# Designing a minibinder for the transcriptional regulator SlyA from Planctomycetaceae

Target sequence: MSEEKSEHGICYWLAVTSHALRKVFDAELSGEGITLRQFEVLAWLTNEGEMSQNALAEMMNLEPGTLAGILCRMERDGWLERRCCSDDRRRKLLQPTEFARTEWDRLSSICDRVRGIATAGISEEELEVFRDVCDRVRNNLQEAGNEESSPIEIATPRKAVVA

Starting binder: KKISSIFALYFSLAYDIGQEARERRNNGDDDDDDDVNVFLEFYSESELDEFISFSKLFAHIFLNS

The predicted pose of the binder on its target:
Amino acid sequence: MSEEKSEHGICYWLAVTSHALRKVFDAELSGEGITLRQFEVLAWLTNEGEMSQNALAEMMNLEPGTLAGILCRMERDGWLERRCCSDDRRRKLLQPTEFARTEWDRLSSICDRVRGIATAGISEEELEVFRDVCDRVRNNLQEAGNEESSPIEIATPRKAVVA
Amino acid sequence: KKISSIFALYFSLAYDIGQEARERRNNGDDDDDDDVNVFLEFYSESELDEFISFSKLFAHIFLNS
Repeated sequence: MSEEKSEHGICYWLAVTSHALRKVFDAELSGEGITLRQFEVLAWLTNEGEMSQNALAEMMNLEPGTLAGILCRMERDGWLERRCCSDDRRRKLLQPTEFARTEWDRLSSICDRVRGIATAGISEEELEVFRDVCDRVRNNLQEAGNEESSPIEIATPRKAVVA
Repeated sequence: KKISSIFALYFSLAYDIGQEARERRNNGDDDDDDDVNVFLEFYSESELDEFISFSKLFAHIFLNS
């Protein structure tokens, strides 16, 4: 170690920074009457359109039973509704209610506030360097996955849902 | 300057690394990547799943908004 303490790598700093961002976001949400998981549901349905509960669970990386509980509360509270699929009456598609769509502009503005808090006092030049570093790290990781001649049989990404 | 594109790249990178970390945990072995190991010690299994979900969502939001 070149100095008295162990240097943390990029994965550690990503985890710590993401934790801090999550914490600020949770604080901003606490005054809006909606949890982060409920915000995630609304965000996916707004950005990707209506979808089945199974598709949403996959996008949110949640167990179907856990998501079912979240959705039940959101329906009760007037954030969600279910509609029958025109092609298969047994399938139900989730969508935001008109109330939820009306509230979404206000809720989504939290993202802008969190960005403002996170970047306060950081110059545009510094942020551009940060962007470049992130891009280069991603490219290096992609190249390492492609360059190994004998594949380790890395799992192929699943095509689950498309926007 | 578009700050949103920076966050899209950040969260996309976080998502990729989180998925790699989860894959290494599921395979039960990693080589010598101390950085990924520290990440896995930082997050429990459920916390890693939340990290991945959060990262995926915000990469998507900031890319498409």

All structures and binding effects here are computed, and would need experiments to confirm them.

## Design 1

Problem: Should we worry that Y10F, Y43F and F58E might wreck binding?

Solution: No, predicted binding hardly changes, and the starting binder remains the baseline. Without their hydroxyls, binder positions 10 and 43 lose hydrogen bonds to target Leu14, Ser18 and Ala15, but still touch them. Binder Glu58 trades nonpolar contact with target Phe25, Phe39 and Cys111 for a salt bridge to Arg115. Gains and losses may cancel.

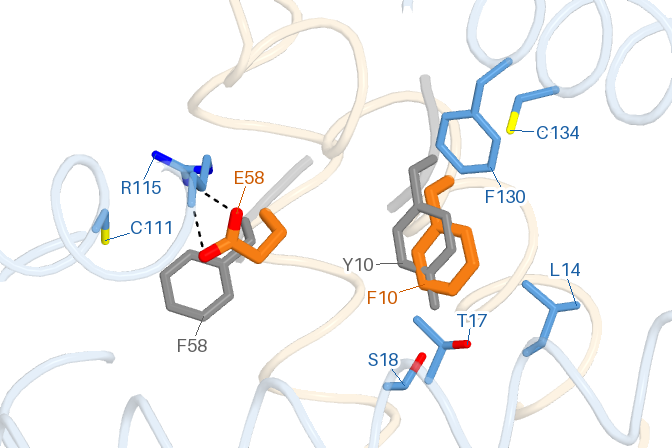
Y10F and F58E, with old side chains gray, new ones orange, and target residues including Leu14, Ser18 and Arg115 blue. These views use one predicted model apiece and draw its polar contacts as dashes; a bond that most other predictions lack is treated as absent in the text.

## Design 2

Problem: True or false: L13H, F39Q and D49P would cost the binder some binding.

Solution: True, predicted binding is far worse, so the baseline stays. The variant cannot be placed reliably, leaving explanations tentative. Polar residues replace binder Leu13, which lay against target Leu14, Val137 and Arg138, and binder Phe39, which covered target Cys11 and Ala15. Proline may also disturb the binder's third helix.

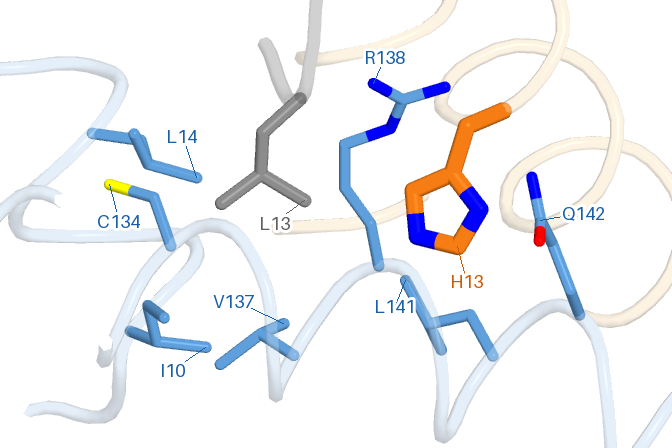
L13H, laid onto the baseline's pose, near target Leu14, Val137 and Arg138.

## Design 3

Problem: Does the I3A, Y10F, L63A variant lose affinity?

Solution: No, it gains predicted affinity and becomes the baseline. Binder Phe10 sheds tyrosine's hydrogen bonds but stays against target Leu14, Thr17, Leu21 and Phe130, a largely nonpolar pocket suited to a plain ring. Binder Ala3 still meets target Arg115, and position 63 makes no lasting contact either way. Binder Ile61 newly reaches target Phe39 and Cys111. No single mutation can be credited.

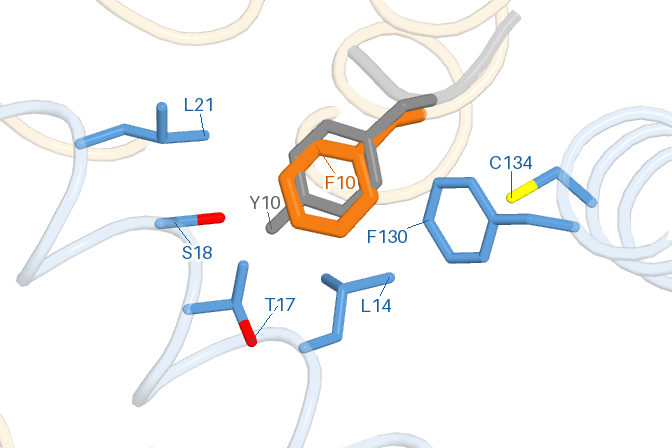
Y10F among target Leu14, Thr17, Leu21 and Phe130.

## Design 4

Problem: With F10L, S12P and E50S, is binding tightened or loosened?

Solution: Loosened, by the prediction, and the baseline stands. The smaller binder Leu10 misses target Ser18 and Phe130, while Pro12 may strain the first helix. Binder Ser50 exchanges contact with target Arg37 for a hydrogen bond to Arg22. The whole binder shifts, and its Ile6 leaves target Leu127 and Arg131.

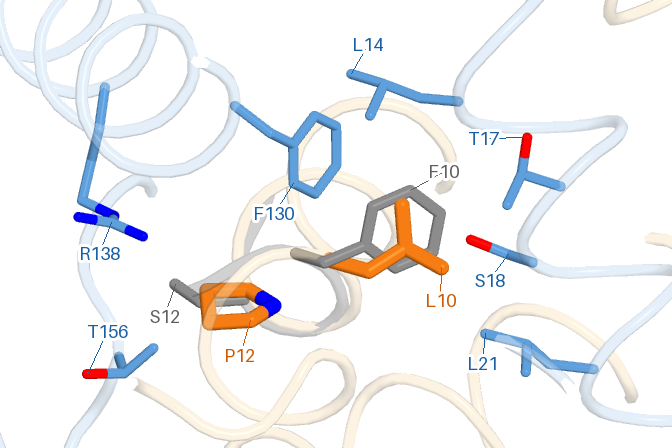
F10L and S12P with target Leu14, Phe130 and Arg138.

## Design 5

Problem: Is there reason to fear that K56Y wrecks binding?

Solution: Yes, binding is predicted to worsen, so the mutation is dropped. Binder Tyr56 still touches target Trp44 and adds Ala155, but loses lysine's hydrogen bond to the backbone of target Met59. Binder Ile61 also leaves target Phe39 and Cys111, suggesting that the ring unsettles the third helix.

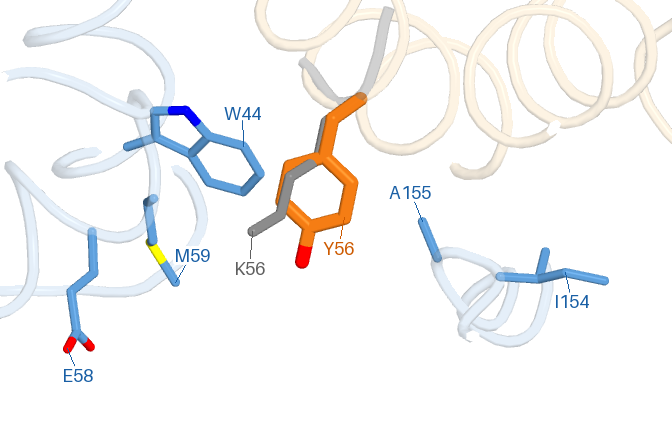
K56Y beside target Trp44, Met59 and Ala155.

## Design 6

Problem: True or false: L9S would give up some binding.

Solution: False, predicted binding improves, making this the baseline. Binder Leu9 rested against target Cys134, Asp135 and Arg138, whereas serine hydrogen-bonds to Asp135. Binder Phe10 now reaches target Cys134, and binder Ser12 and Leu13 reach target Arg138. A small residue on this charged patch probably lets its neighbours settle closer.

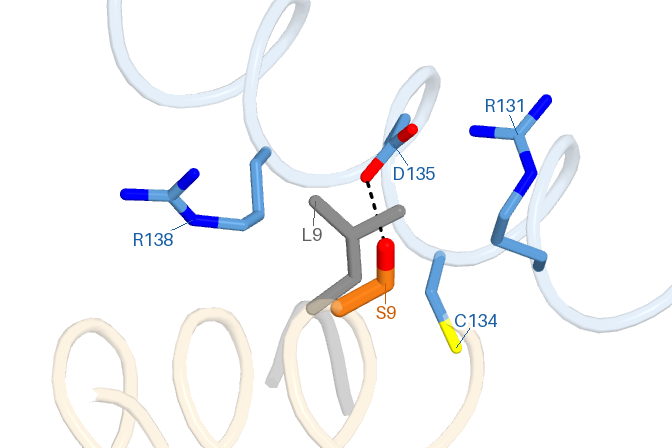
L9S near target Cys134, Asp135 and Arg138.

## Design 7

Problem: Does the F39L, H60Y, F62Y variant lose affinity?

Solution: No, computed affinity rises, and all three mutations join the baseline. Binder Tyr62 adds contact with target Phe25 and a hydrogen bond to the backbone of Cys111. Binder Tyr60 preserves histidine's contacts with target Trp44, Asn47 and Glu48, while binder Leu39 loses target Ala15 and only grazes Cys11. Tyr62 is a plausible source of the gain, but is not tested alone.

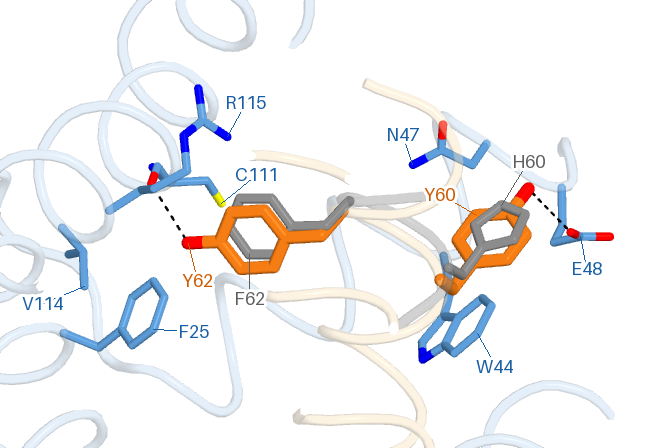
H60Y and F62Y with target Phe25, Trp44, Glu48 and Cys111.

## Design 8

Problem: Does S12A tighten or loosen binding?

Solution: Neither, the prediction suggests, so the baseline keeps serine. Both small side chains at binder position 12 lie against target Arg138, and the hydroxyl appears dispensable.

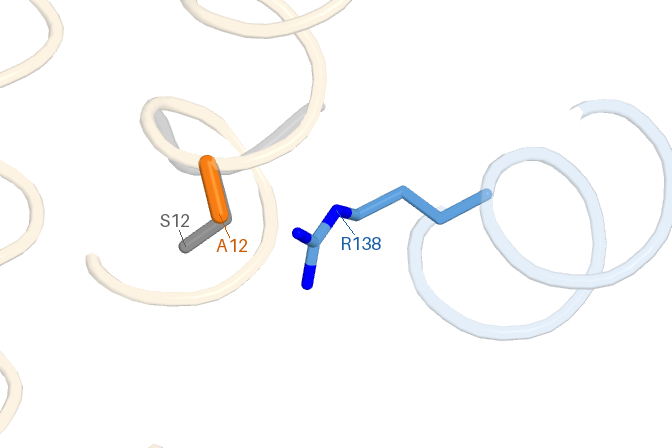
S12A next to target Arg138.

## Design 9

Problem: Should we be concerned that F7L, L13F and D35T might spoil binding?

Solution: Yes, predicted binding weakens, and the baseline is kept. At binder position 7, leucine retains target Arg115 but loses Leu21, Ala118 and Thr119. Binder Thr35 lacks aspartate's hydrogen bonds to the backbone of target Ile10 and Cys11. Binder Phe13 adds target Ile10 and Leu14, apparently without making up for these losses.

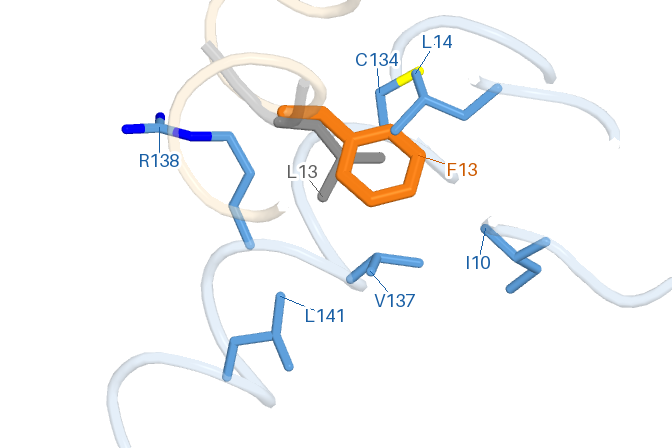
L13F among target Ile10, Leu14, Val137 and Arg138.

## Design 10

Problem: True or false: I6W, E50W and S53W would sacrifice some binding.

Solution: True, modelled binding falls, so none is kept. Binder Trp50 forfeits glutamate's salt bridge to target Arg22. Binder Trp53 loses serine's hydrogen bonds to target Arg37, Glu40 and the Met60 backbone. This charged patch probably prefers polar partners. Binder Trp6 meets the same target residues as isoleucine: Leu127, Phe130 and Arg131.

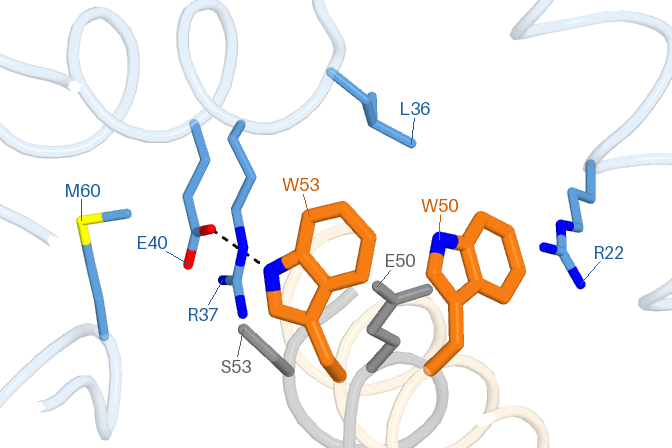
S53W and E50W near target Arg22, Arg37, Glu40 and Met60.

## Design 11

Problem: Does the A3V, D16V, L57I variant lose affinity?

Solution: No, predicted affinity is preserved, and the baseline is unchanged. Binder Val16 swaps a salt bridge to target Arg138 for contact with that residue and Leu141. Binder Ile57 trades target Phe39 for Ala43, and binder Val3 only brushes target Arg115 and Glu124. These exchanges may balance out.

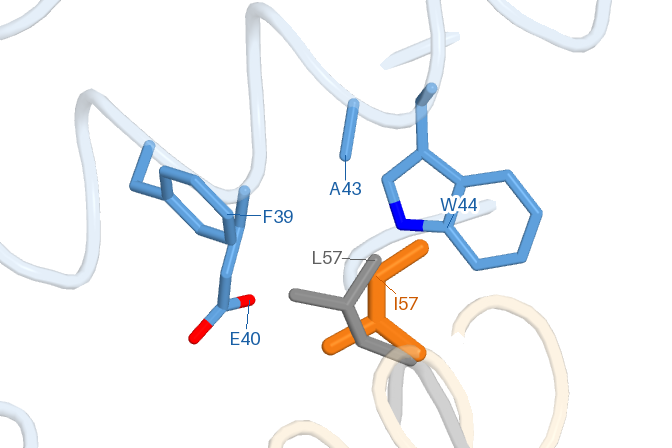
L57I with target Phe39, Glu40, Ala43 and Trp44.

## Design 12

Problem: With D35E, L39M and Y62N, is binding tighter or looser?

Solution: Seemingly neither in the model, so the baseline holds. Binder Glu35 keeps an acidic group hydrogen-bonded to the target backbone around Ile10 and Cys11. Binder Met39 regains target Ala15. Binder Asn62 leaves target Phe25 and Cys111 but hydrogen-bonds to Arg115, so a ring there may be replaceable.

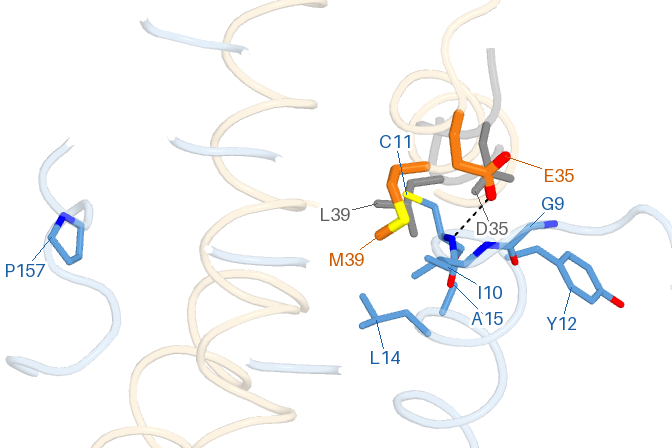
D35E and L39M near target Gly9, Ile10, Cys11 and Ala15.

## Design 13

Problem: Need we worry about D16Q wrecking binding?

Solution: No, it is predicted to leave binding much as it is, and the baseline keeps aspartate. Binder Gln16 touches target Arg138 and Gln142 without a salt bridge. As with valine earlier, the charge here seems optional.

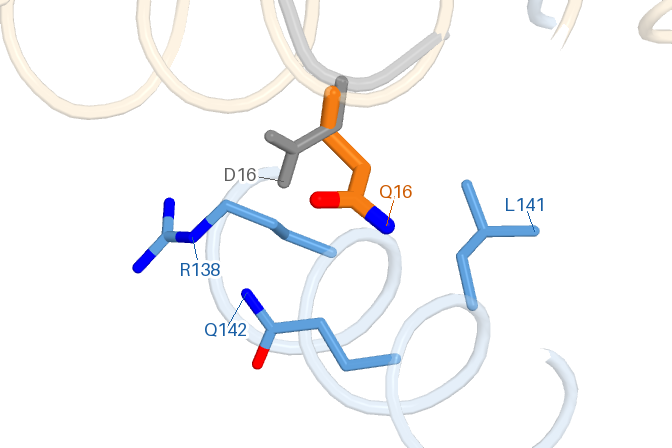
D16Q beside target Arg138, Leu141 and Gln142.

## Design 14

Problem: True or false: S4W, S5Y and S9W would cost some binding.

Solution: True, predicted binding drops sharply, and the baseline stays. Binder positions 4 and 9 lose hydrogen bonds to target Arg115 and Asp135, while binder Tyr5 leans on target Arg131. Binder Phe10 and Ser12 lose the contacts with target Cys134 and Arg138 that came with L9S. The bulky rings may prop the first helix away.

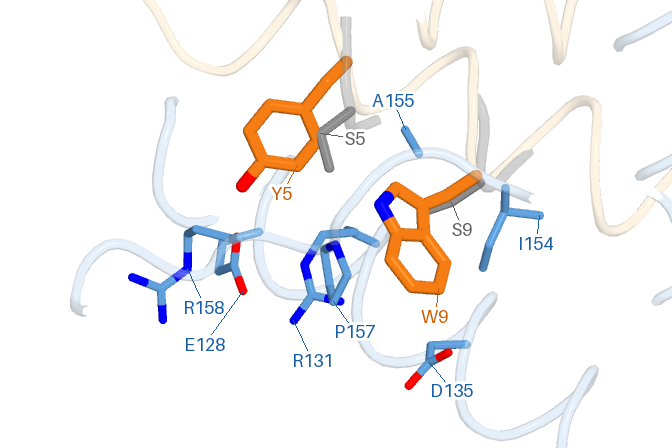
S9W and S5Y near target Glu128, Arg131 and Asp135.

## Design 15

Problem: Does the I6T, E20I, F42I variant lose affinity?

Solution: No, predicted affinity increases, and this becomes the baseline. Binder Thr6 keeps isoleucine's contacts and adds a hydrogen bond to the backbone of target Leu127. Binder Ile20 finds a nonpolar partner in target Leu141, where glutamate had no consistent contact. Together or singly, these may outweigh binder Ile42 leaving target Val16 and only skimming Ala15.

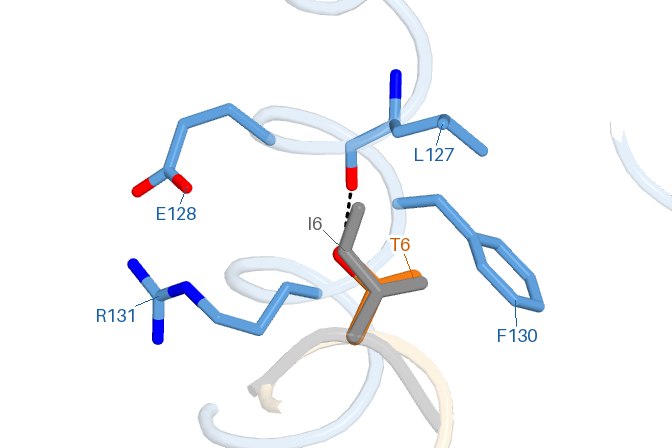
I6T among target Leu127, Phe130 and Arg131.

## Design 16

Problem: Do S5K, S9A and Y43F tighten or loosen binding?

Solution: Neither, by the look of the prediction, so the baseline remains. Binder Ala9 loses the hydrogen bond to target Asp135 but still touches Arg131, hinting that smallness matters more than the hydroxyl. Binder Lys5, like serine, scarcely reaches target Arg131, and binder Phe43 stays against target Ala15.

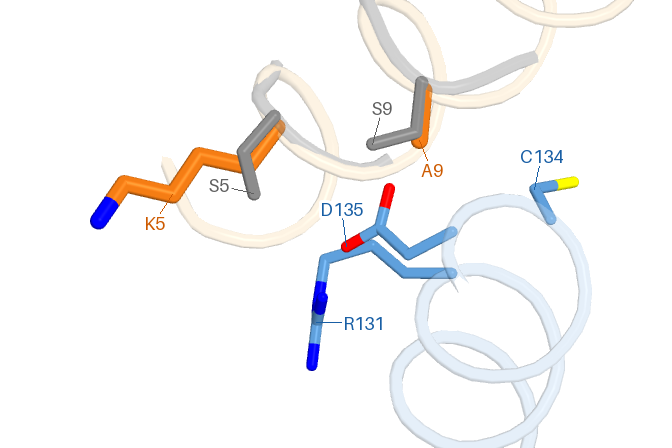
S9A and S5K near target Arg131, Cys134 and Asp135.

## The best design

Design 15 is the best overall, with far better predicted binding than the start and a confidently modelled interface. It carries I3A, I6T, L9S, Y10F, E20I, F39L, F42I, H60Y, F62Y and L63A.

Final binder: KKASSTFASFFSLAYDIGQIARERRNNGDDDDDDDVNVLLEIYSESELDEFISFSKLFAYIYANS

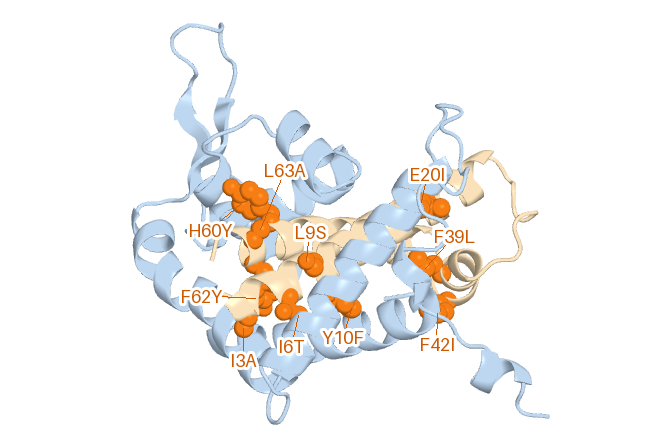
The final complex, with the target pale blue, the binder pale orange and side chains that differ from the start as orange spheres.

## What this target wants

On the binder's first helix, the predictions favor phenylalanines at 7 and 10 and leucine at 13, against the target surface formed by Leu14, Leu21, Ala118, Phe130 and Val137. Position 9 does best when small, facing target Asp135. Threonine at 6 and isoleucine at 20 belong to a favored combination, while position 16 is permissive.

On the second helix, they favor an acidic residue at 35 to meet the target backbone at Ile10 and Cys11, and a nonpolar one at 39. On the third, they favor polar Glu50 and Ser53 facing target Arg22, Arg37 and Glu40, with Lys56 reaching target Met59. Nonpolar and aromatic residues from binder positions 57 to 62 cover target Phe25, Phe39, Trp44 and Cys111, though 58 and 62 accept polar replacements in some combinations.

The predictions disfavor tyrosine at binder position 56. Less certainly, because these changes come in groups, they argue against prolines within helices, smaller residues at 7 or 10, polar ones at 13 or 39, and bulky rings in place of the hydrogen-bonding residues at 4, 9, 50 and 53.